A lone tryptophan sits on a strand of phytanoyl-CoA dioxygenase (PhyH) from Piscirickettsia, in a site otherwise made of helices and loops. Our 72-residue, three-helix minibinder lies across this surface. All structures and binding changes here come from a computer model, not from measurement.

Target sequence: MKIVSEIVQLETAGWLIIKDLLSQDEVDLCRKLIDQCEVAYQPWQAYRQPGVFHHLPLVDYRFLRVLERLADSKILNDYFDHNNFILNSFGGAVNNKTMDKNSYLKEIHRDVNYYIKNYPLMMNVLIMLDPFSKVNGAIEILPGSHKVREKPSADEFNTNNIQVLSNAGDVLFFNSYVWHRAGISETLDKRRALTLTYTPSYFKPQADYSEIYINLPDDMKNEFYKAVLGKSSKIVKNLDEWYIDYEK

Starting binder: MRFDELLEEFRELLEEAREELRRNPDDPDARQDVRFFEKMIDIFDQPADGPSRRARAVKQGRLIHEYLARRA

Predicted structure:
């Protein structure tokens, strides 16, 4: 019998992991797609961190299919208290020994600039495309740190952090108020992950994913993708969009 | 979830664990559950001159992680 619910774990520790949420086929597809990104992102190489790829669905819509698996877990619905939420960002990160040790990802940080006590401002989701281990720089988190506004000291973080050890296909959900950093990799092998954030639907997302929805294949043109990509909460640009919605 | 709602949830879980221990006094899982929930509740009751709010939250976060790993 499971005595502690997932929502109690999330509220107490600030994070939880769902094992084997993605199938091997889904992992293999995402690995293939992210492996192409150093080439695909070449035009912006002077402006980006090596191994970090922002807004992957703008490059290939097939990344969006993982959103169905995340919805299967019900964690996002529970976290946002069954209110409307949307995809805010969708990136990828590749870590290995050659990654700059001074990368901002290796600094203690949280992904929100505002702190509103007890408000579900944002949820981070990390999808493991490779095993996460001590030697390949598994993410380090300070459990419970979402409950306090102030940044922990380096000593407090280094003493009390937990390294999240996991396998490919596992998914880590964490409250965006949680303080965390990428671990340091000691191996040349790739450690790939997808990095997503979600917010309530009335926040402006980092990218307008609602524009991608229009061009999705027919099997992805449904109420789930319409809502999660922000099409249902799109900023109206003219009165036809408000009254007629002729794009349907 | 609010502070008082989470504390009440742990109090309910503690009572359930105590009832299970009464039914099965030699069950090591029931005994460990009682001890775990007692520790979690005790952290909520720390005095003002005790550990900081962050230190208490971190301790609870580590304890629930260790507990779930043990029960997995």

Each mutant makes substitutions in the template, the best binder so far.

## Mutant 1

Problem: What follows from R to M at position 2, F to L at position 37 and H to Y at position 65?

Solution: Predicted binding is weaker. In the template, binder F37 rests on target I3 and V4, binder H65 meets target W15 and I162, and binder R2 grazes target N118. The mutant cannot be placed reliably, and no single substitution can be blamed.

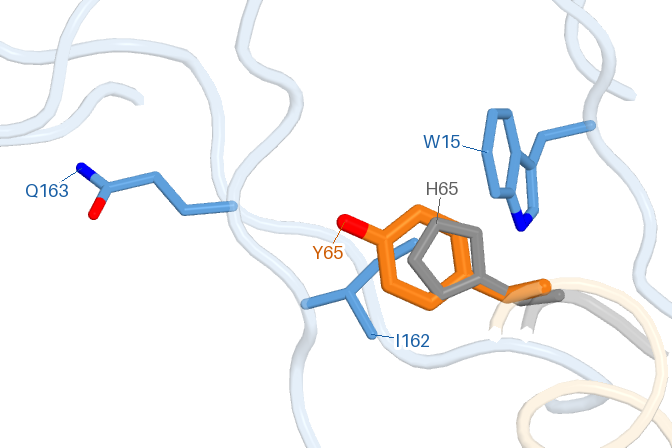
H to Y at position 65 beside target W15 and I162, with the old side chain gray, the new one orange and target residues blue. These views use one predicted model apiece and draw its polar contacts as dashes; the text goes by what most predictions agree on, which may be fewer bonds.

## Mutant 2

Problem: What does reversing a charge on helix 3 do, with R to E at position 62?

Solution: The modelled interaction gets much weaker, leaving no dependable pose. Binder R62 hydrogen bonds to the backbone of target N160 and N161. Glutamate cannot donate such bonds, which probably contributes.

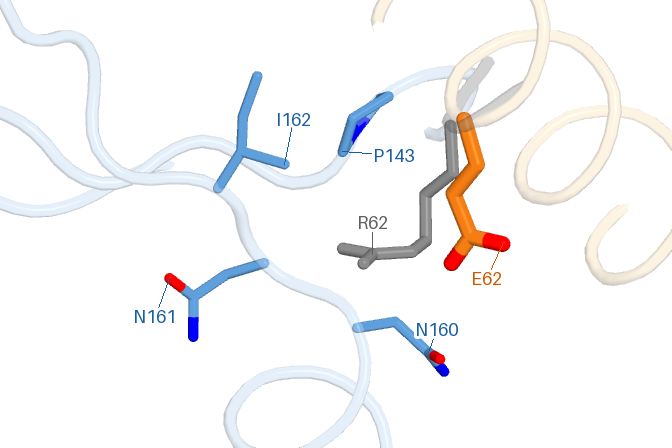
R to E at position 62, with target N160 and N161.

## Mutant 3

Problem: How do L to T at position 6, A to E at position 57 and G to L at position 61 fare?

Solution: They bring a large predicted loss and an uncertain pose. Binder A57 normally nestles against target G144 and K147, while binder L6 and G61 only brush the surface. Larger residues at 57 and 61 may crowd the target, though neither is tested alone.

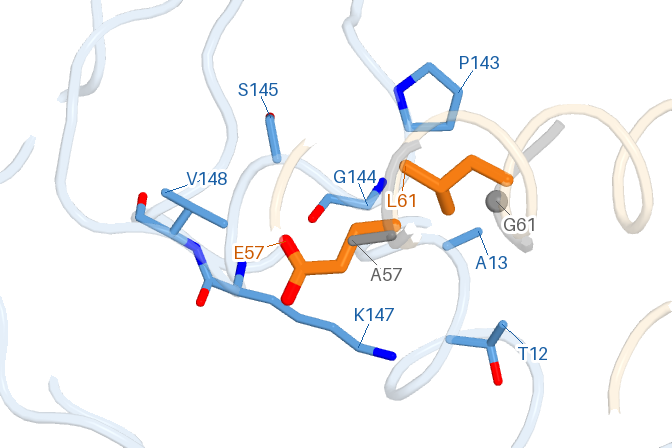
A to E at position 57 and G to L at position 61, overlaid on the template's pose near target T12, G144 and K147.

## Mutant 4

Problem: Does M to H at position 1, in the binder's opening loop, matter?

Solution: Yes, predicted binding is far weaker. Binder M1 lies against target E11 and hydrogen bonds to it through the backbone. Histidine has the same backbone, and without a trustworthy pose the loss goes unexplained.

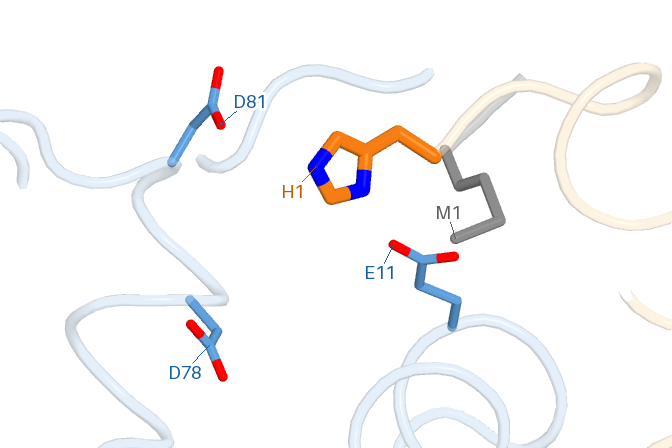
M to H at position 1, with target E11, D78 and D81.

## Mutant 5

Problem: What about adding a hydroxyl to helix 3, with A to S at position 55?

Solution: The modelled interaction gets weaker, and the placement becomes doubtful. Binder A55 hardly reaches target E156, so contacts say little. Serine's lower preference for helices may matter.

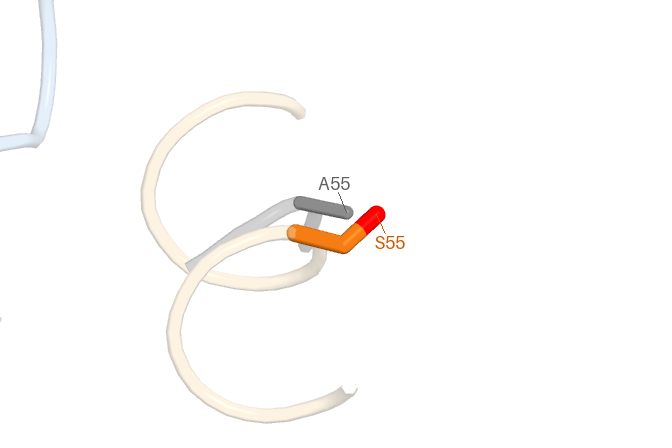
A to S at position 55, with no target residue close enough to draw.

## Mutant 6

Problem: How does helix 3 respond to I to K at position 64?

Solution: The predicted loss is large. Binder I64 sits against target V4 and T12. Lysine would bring a charge into this mostly nonpolar contact, a likely cost, although no reliable pose shows it.

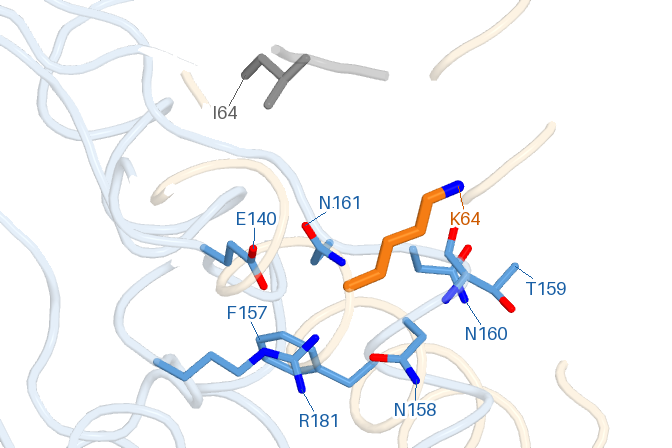
I to K at position 64, overlaid on the template's pose, with target E140, F157 and N160 among the residues drawn.

## Mutant 7

Problem: What happens with M to Y at position 1?

Solution: Predicted binding is about the same, so the template stays. Tyrosine gives up the backbone hydrogen bond to target E11 but spreads over target I7, V8 and E11. The broader packing may offset the missing bond.

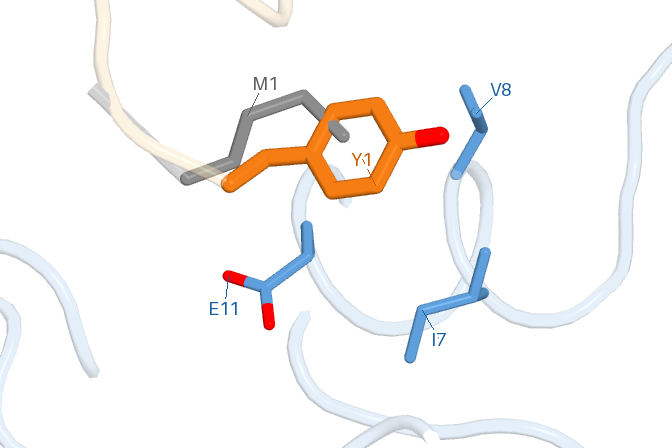
M to Y at position 1, with target I7, V8 and E11.

## Mutant 8

Problem: Where does R to P at position 54, on helix 3, lead?

Solution: It leads to much weaker predicted binding, with no settled pose. Binder R54 lies along target V148 and P152, forms a salt bridge with target E156 and hydrogen bonds to the backbone of target E150. Proline cannot make those polar links, but it may also distort the helix.

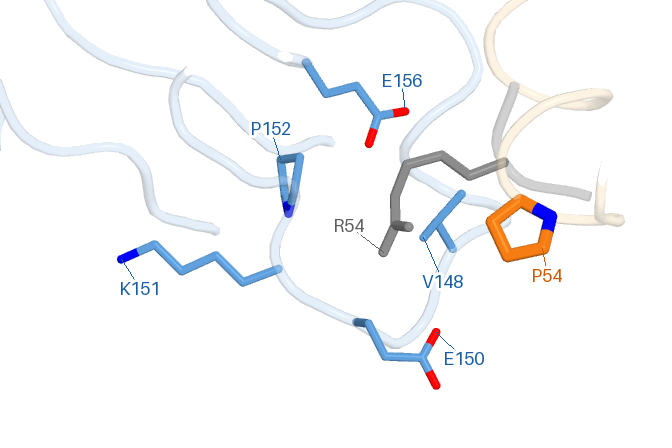
R to P at position 54, with target V148, E150, P152 and E156.

## Mutant 9

Problem: What comes of G to P at position 61, R to K at position 62 and I to A at position 64?

Solution: The modelled interaction weakens sharply, and the pose is unresolved. Proline could bend helix 3, lysine could miss arginine's bonds to target N160 and N161, and alanine offers less surface to target V4 and T12. These effects cannot be separated here.

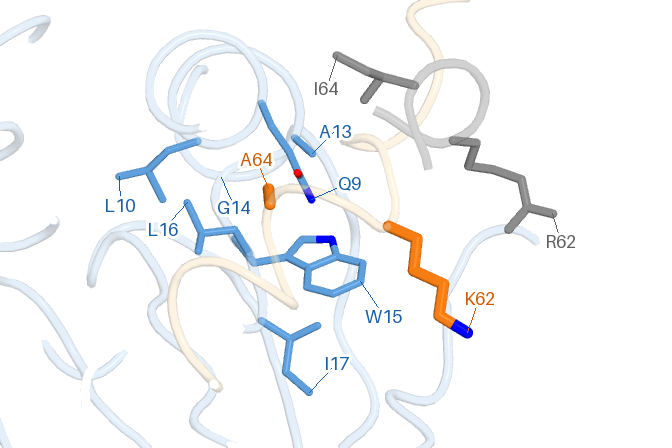
R to K at position 62 and I to A at position 64, overlaid on the template's pose, with target Q9, A13 and W15.

## Mutant 10

Problem: How about M to Y at position 40, A to K at position 57 and G to Y at position 61?

Solution: Predicted binding falls steeply, with no credible placement. In the template, binder M40 skims target T12, and binder A57 and G61 face the loop around target G144. Crowding there is again plausible but unproven.

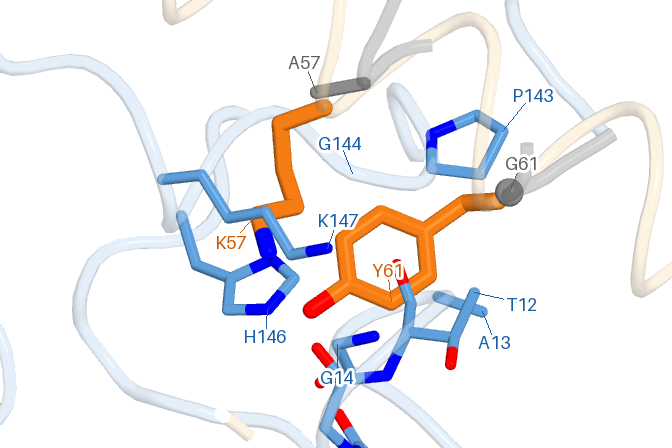
A to K at position 57 and G to Y at position 61, overlaid on the template's pose near target T12, G144 and K147.

## Mutant 11

Problem: What is the effect of R to F at position 62?

Solution: A large predicted loss follows, and the pose is unclear. Like glutamate, phenylalanine has no side-chain donor for the backbone of target N160 and N161, suggesting that those hydrogen bonds matter.

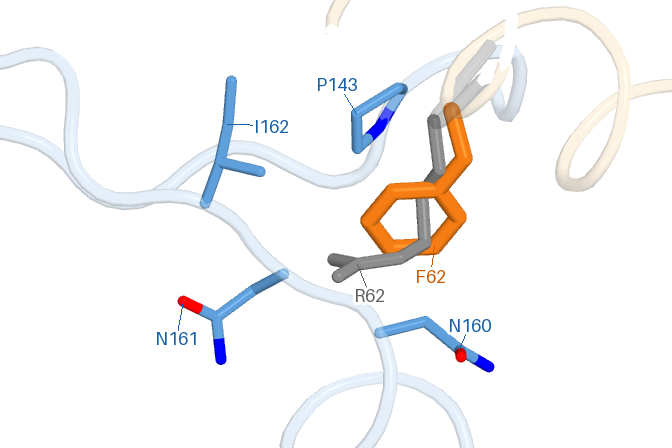
R to F at position 62, with target N160 and N161.

## Mutant 12

Problem: What does R to L at position 54 do?

Solution: Predicted binding is far stronger, and this mutant becomes the template. Leucine drops the polar links to target E150 and E156, keeps contact with target V148 and P152, and adds target S145. This patch seems to suit a nonpolar, helix-friendly residue, so proline's problem was probably its backbone geometry.

The binder's opening loop also shifts: its M1 moves from target E11 to V8, while its R2 gains a salt bridge with target E11 and a hydrogen bond to the backbone of target Y79.

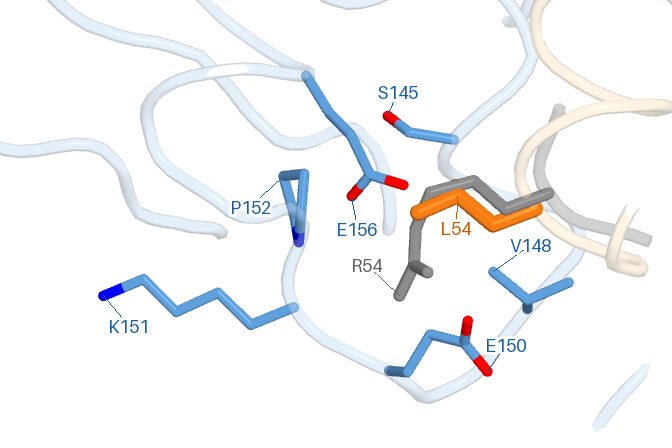
R to L at position 54, with target S145, V148, P152 and E156.

## Mutant 13

Problem: With binder L54 in place, how does Q to L at position 60 fare?

Solution: The modelled interaction gets weaker. Binder Q60 hydrogen bonds to target K147, whereas leucine merely grazes target T12. Binder R2 also loses its new links as the opening loop rearranges, so the cost may not be purely local.

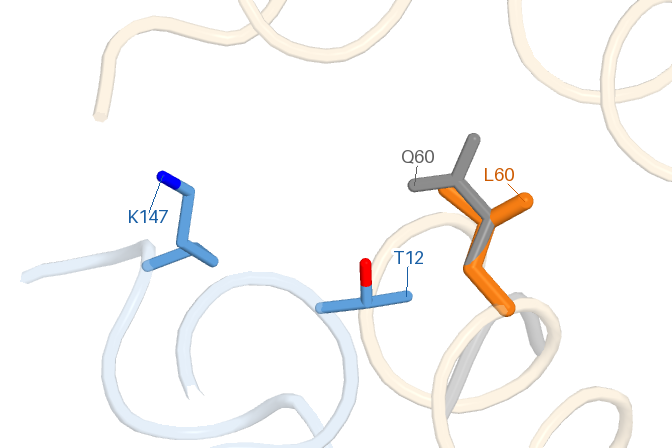
Q to L at position 60, with target T12 and K147.

## Mutant 14

Problem: What results from M to N at position 40, R to W at position 62 and L to Q at position 68?

Solution: Predicted binding is much weaker, and no convincing pose emerges. Replacing binder R62 fits the earlier losses. Still, binder L68 leans on target Q9 and binder M40 lightly touches target T12, so either could contribute.

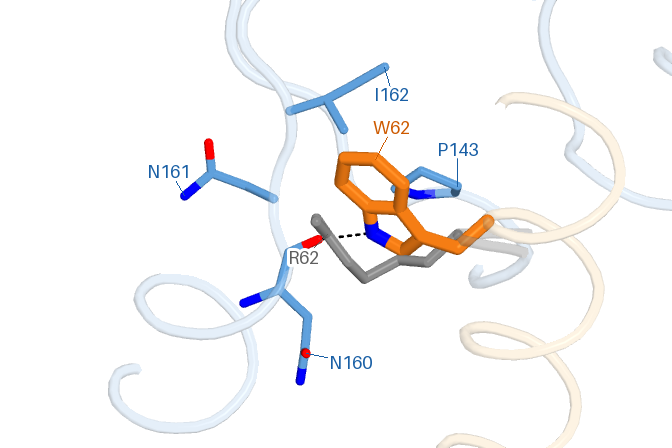
R to W at position 62, with target N160 and N161.

## Mutant 15

Problem: What does I to A at position 64 do by itself?

Solution: It causes a large predicted loss. Alanine still meets target T12, but presumably fills the space less well. Binder L68 picks up target V4, while binder E9 approaches the like-charged target E11 and binder R2 loses its links to target E11 and Y79.

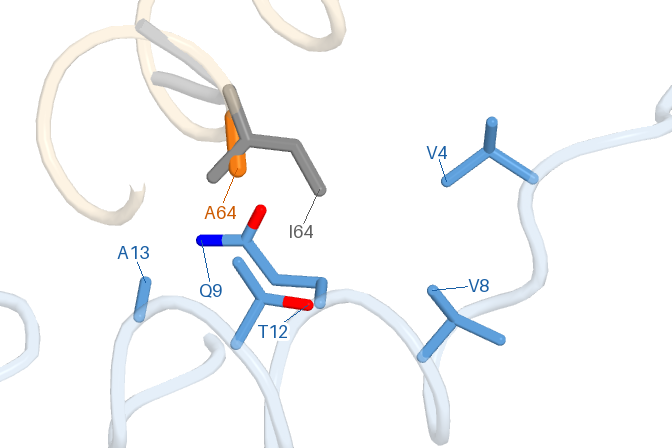
I to A at position 64, with target V4, Q9 and T12.

## Mutant 16

Problem: How do R to T at position 2, F to Y at position 10 and I to L at position 64 combine?

Solution: They give a predicted gain, and all three enter the template. On helix 1, binder Y10 keeps phenylalanine's packing against target V8 and T12 and adds a hydrogen bond to T12. Binder L64 reaches target V4, Q9 and T12, where isoleucine in the previous template met only T12.

Binder T2 gives up arginine's salt bridges to target E11 and D81 and scarcely touches target N118. The new helix contacts may outweigh that loss, but no substitution can be credited alone.

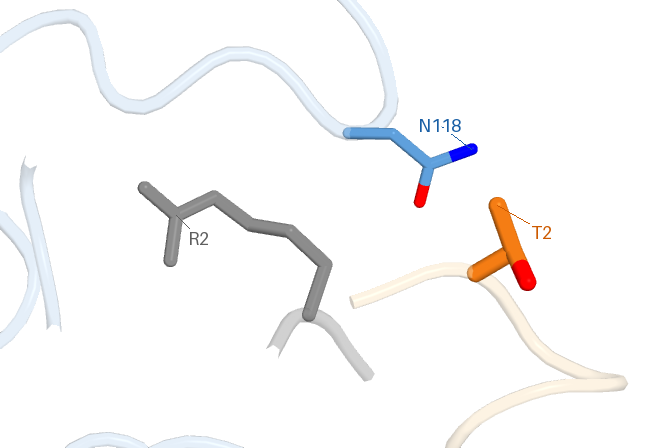
R to T at position 2 near target N118, with the old binder overlaid on the new pose.

## What this target wants

The best design carries T2, Y10, L54 and L64, and its predicted binding is far stronger than the starting binder's.

Final sequence: MTFDELLEEYRELLEEAREELRRNPDDPDARQDVRFFEKMIDIFDQPADGPSRLARAVKQGRLLHEYLARRA

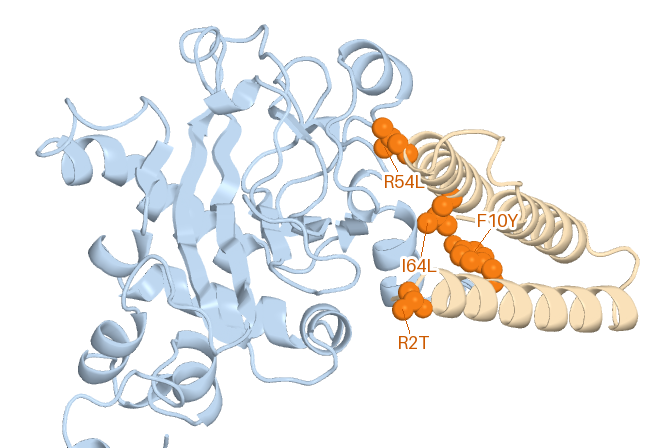
The final complex, with the target pale blue, the binder pale orange and side chains that differ from the start as orange spheres.

The predictions favor an interface carried mainly by binder helix 3. The clearest preferences are leucine at 54, against target V148 and P152, and arginine at 62, bonding to the backbone of target N160 and N161. Position 64 needs a sizeable aliphatic side chain beside target T12. Small residues at 57 and 61 and tyrosine at 10 also look favorable, though that evidence comes from combined substitutions. Binder F37 and H65 remain, covering target I3 and W15 respectively.

The predictions disfavor proline in helix 3, lysine or alanine at 64, and every tested replacement of binder R62. They also argue against histidine at 1, serine at 55 and leucine at 60. Overall, they favor close nonpolar packing with well-placed hydrogen bonds, even where that means giving up a salt bridge.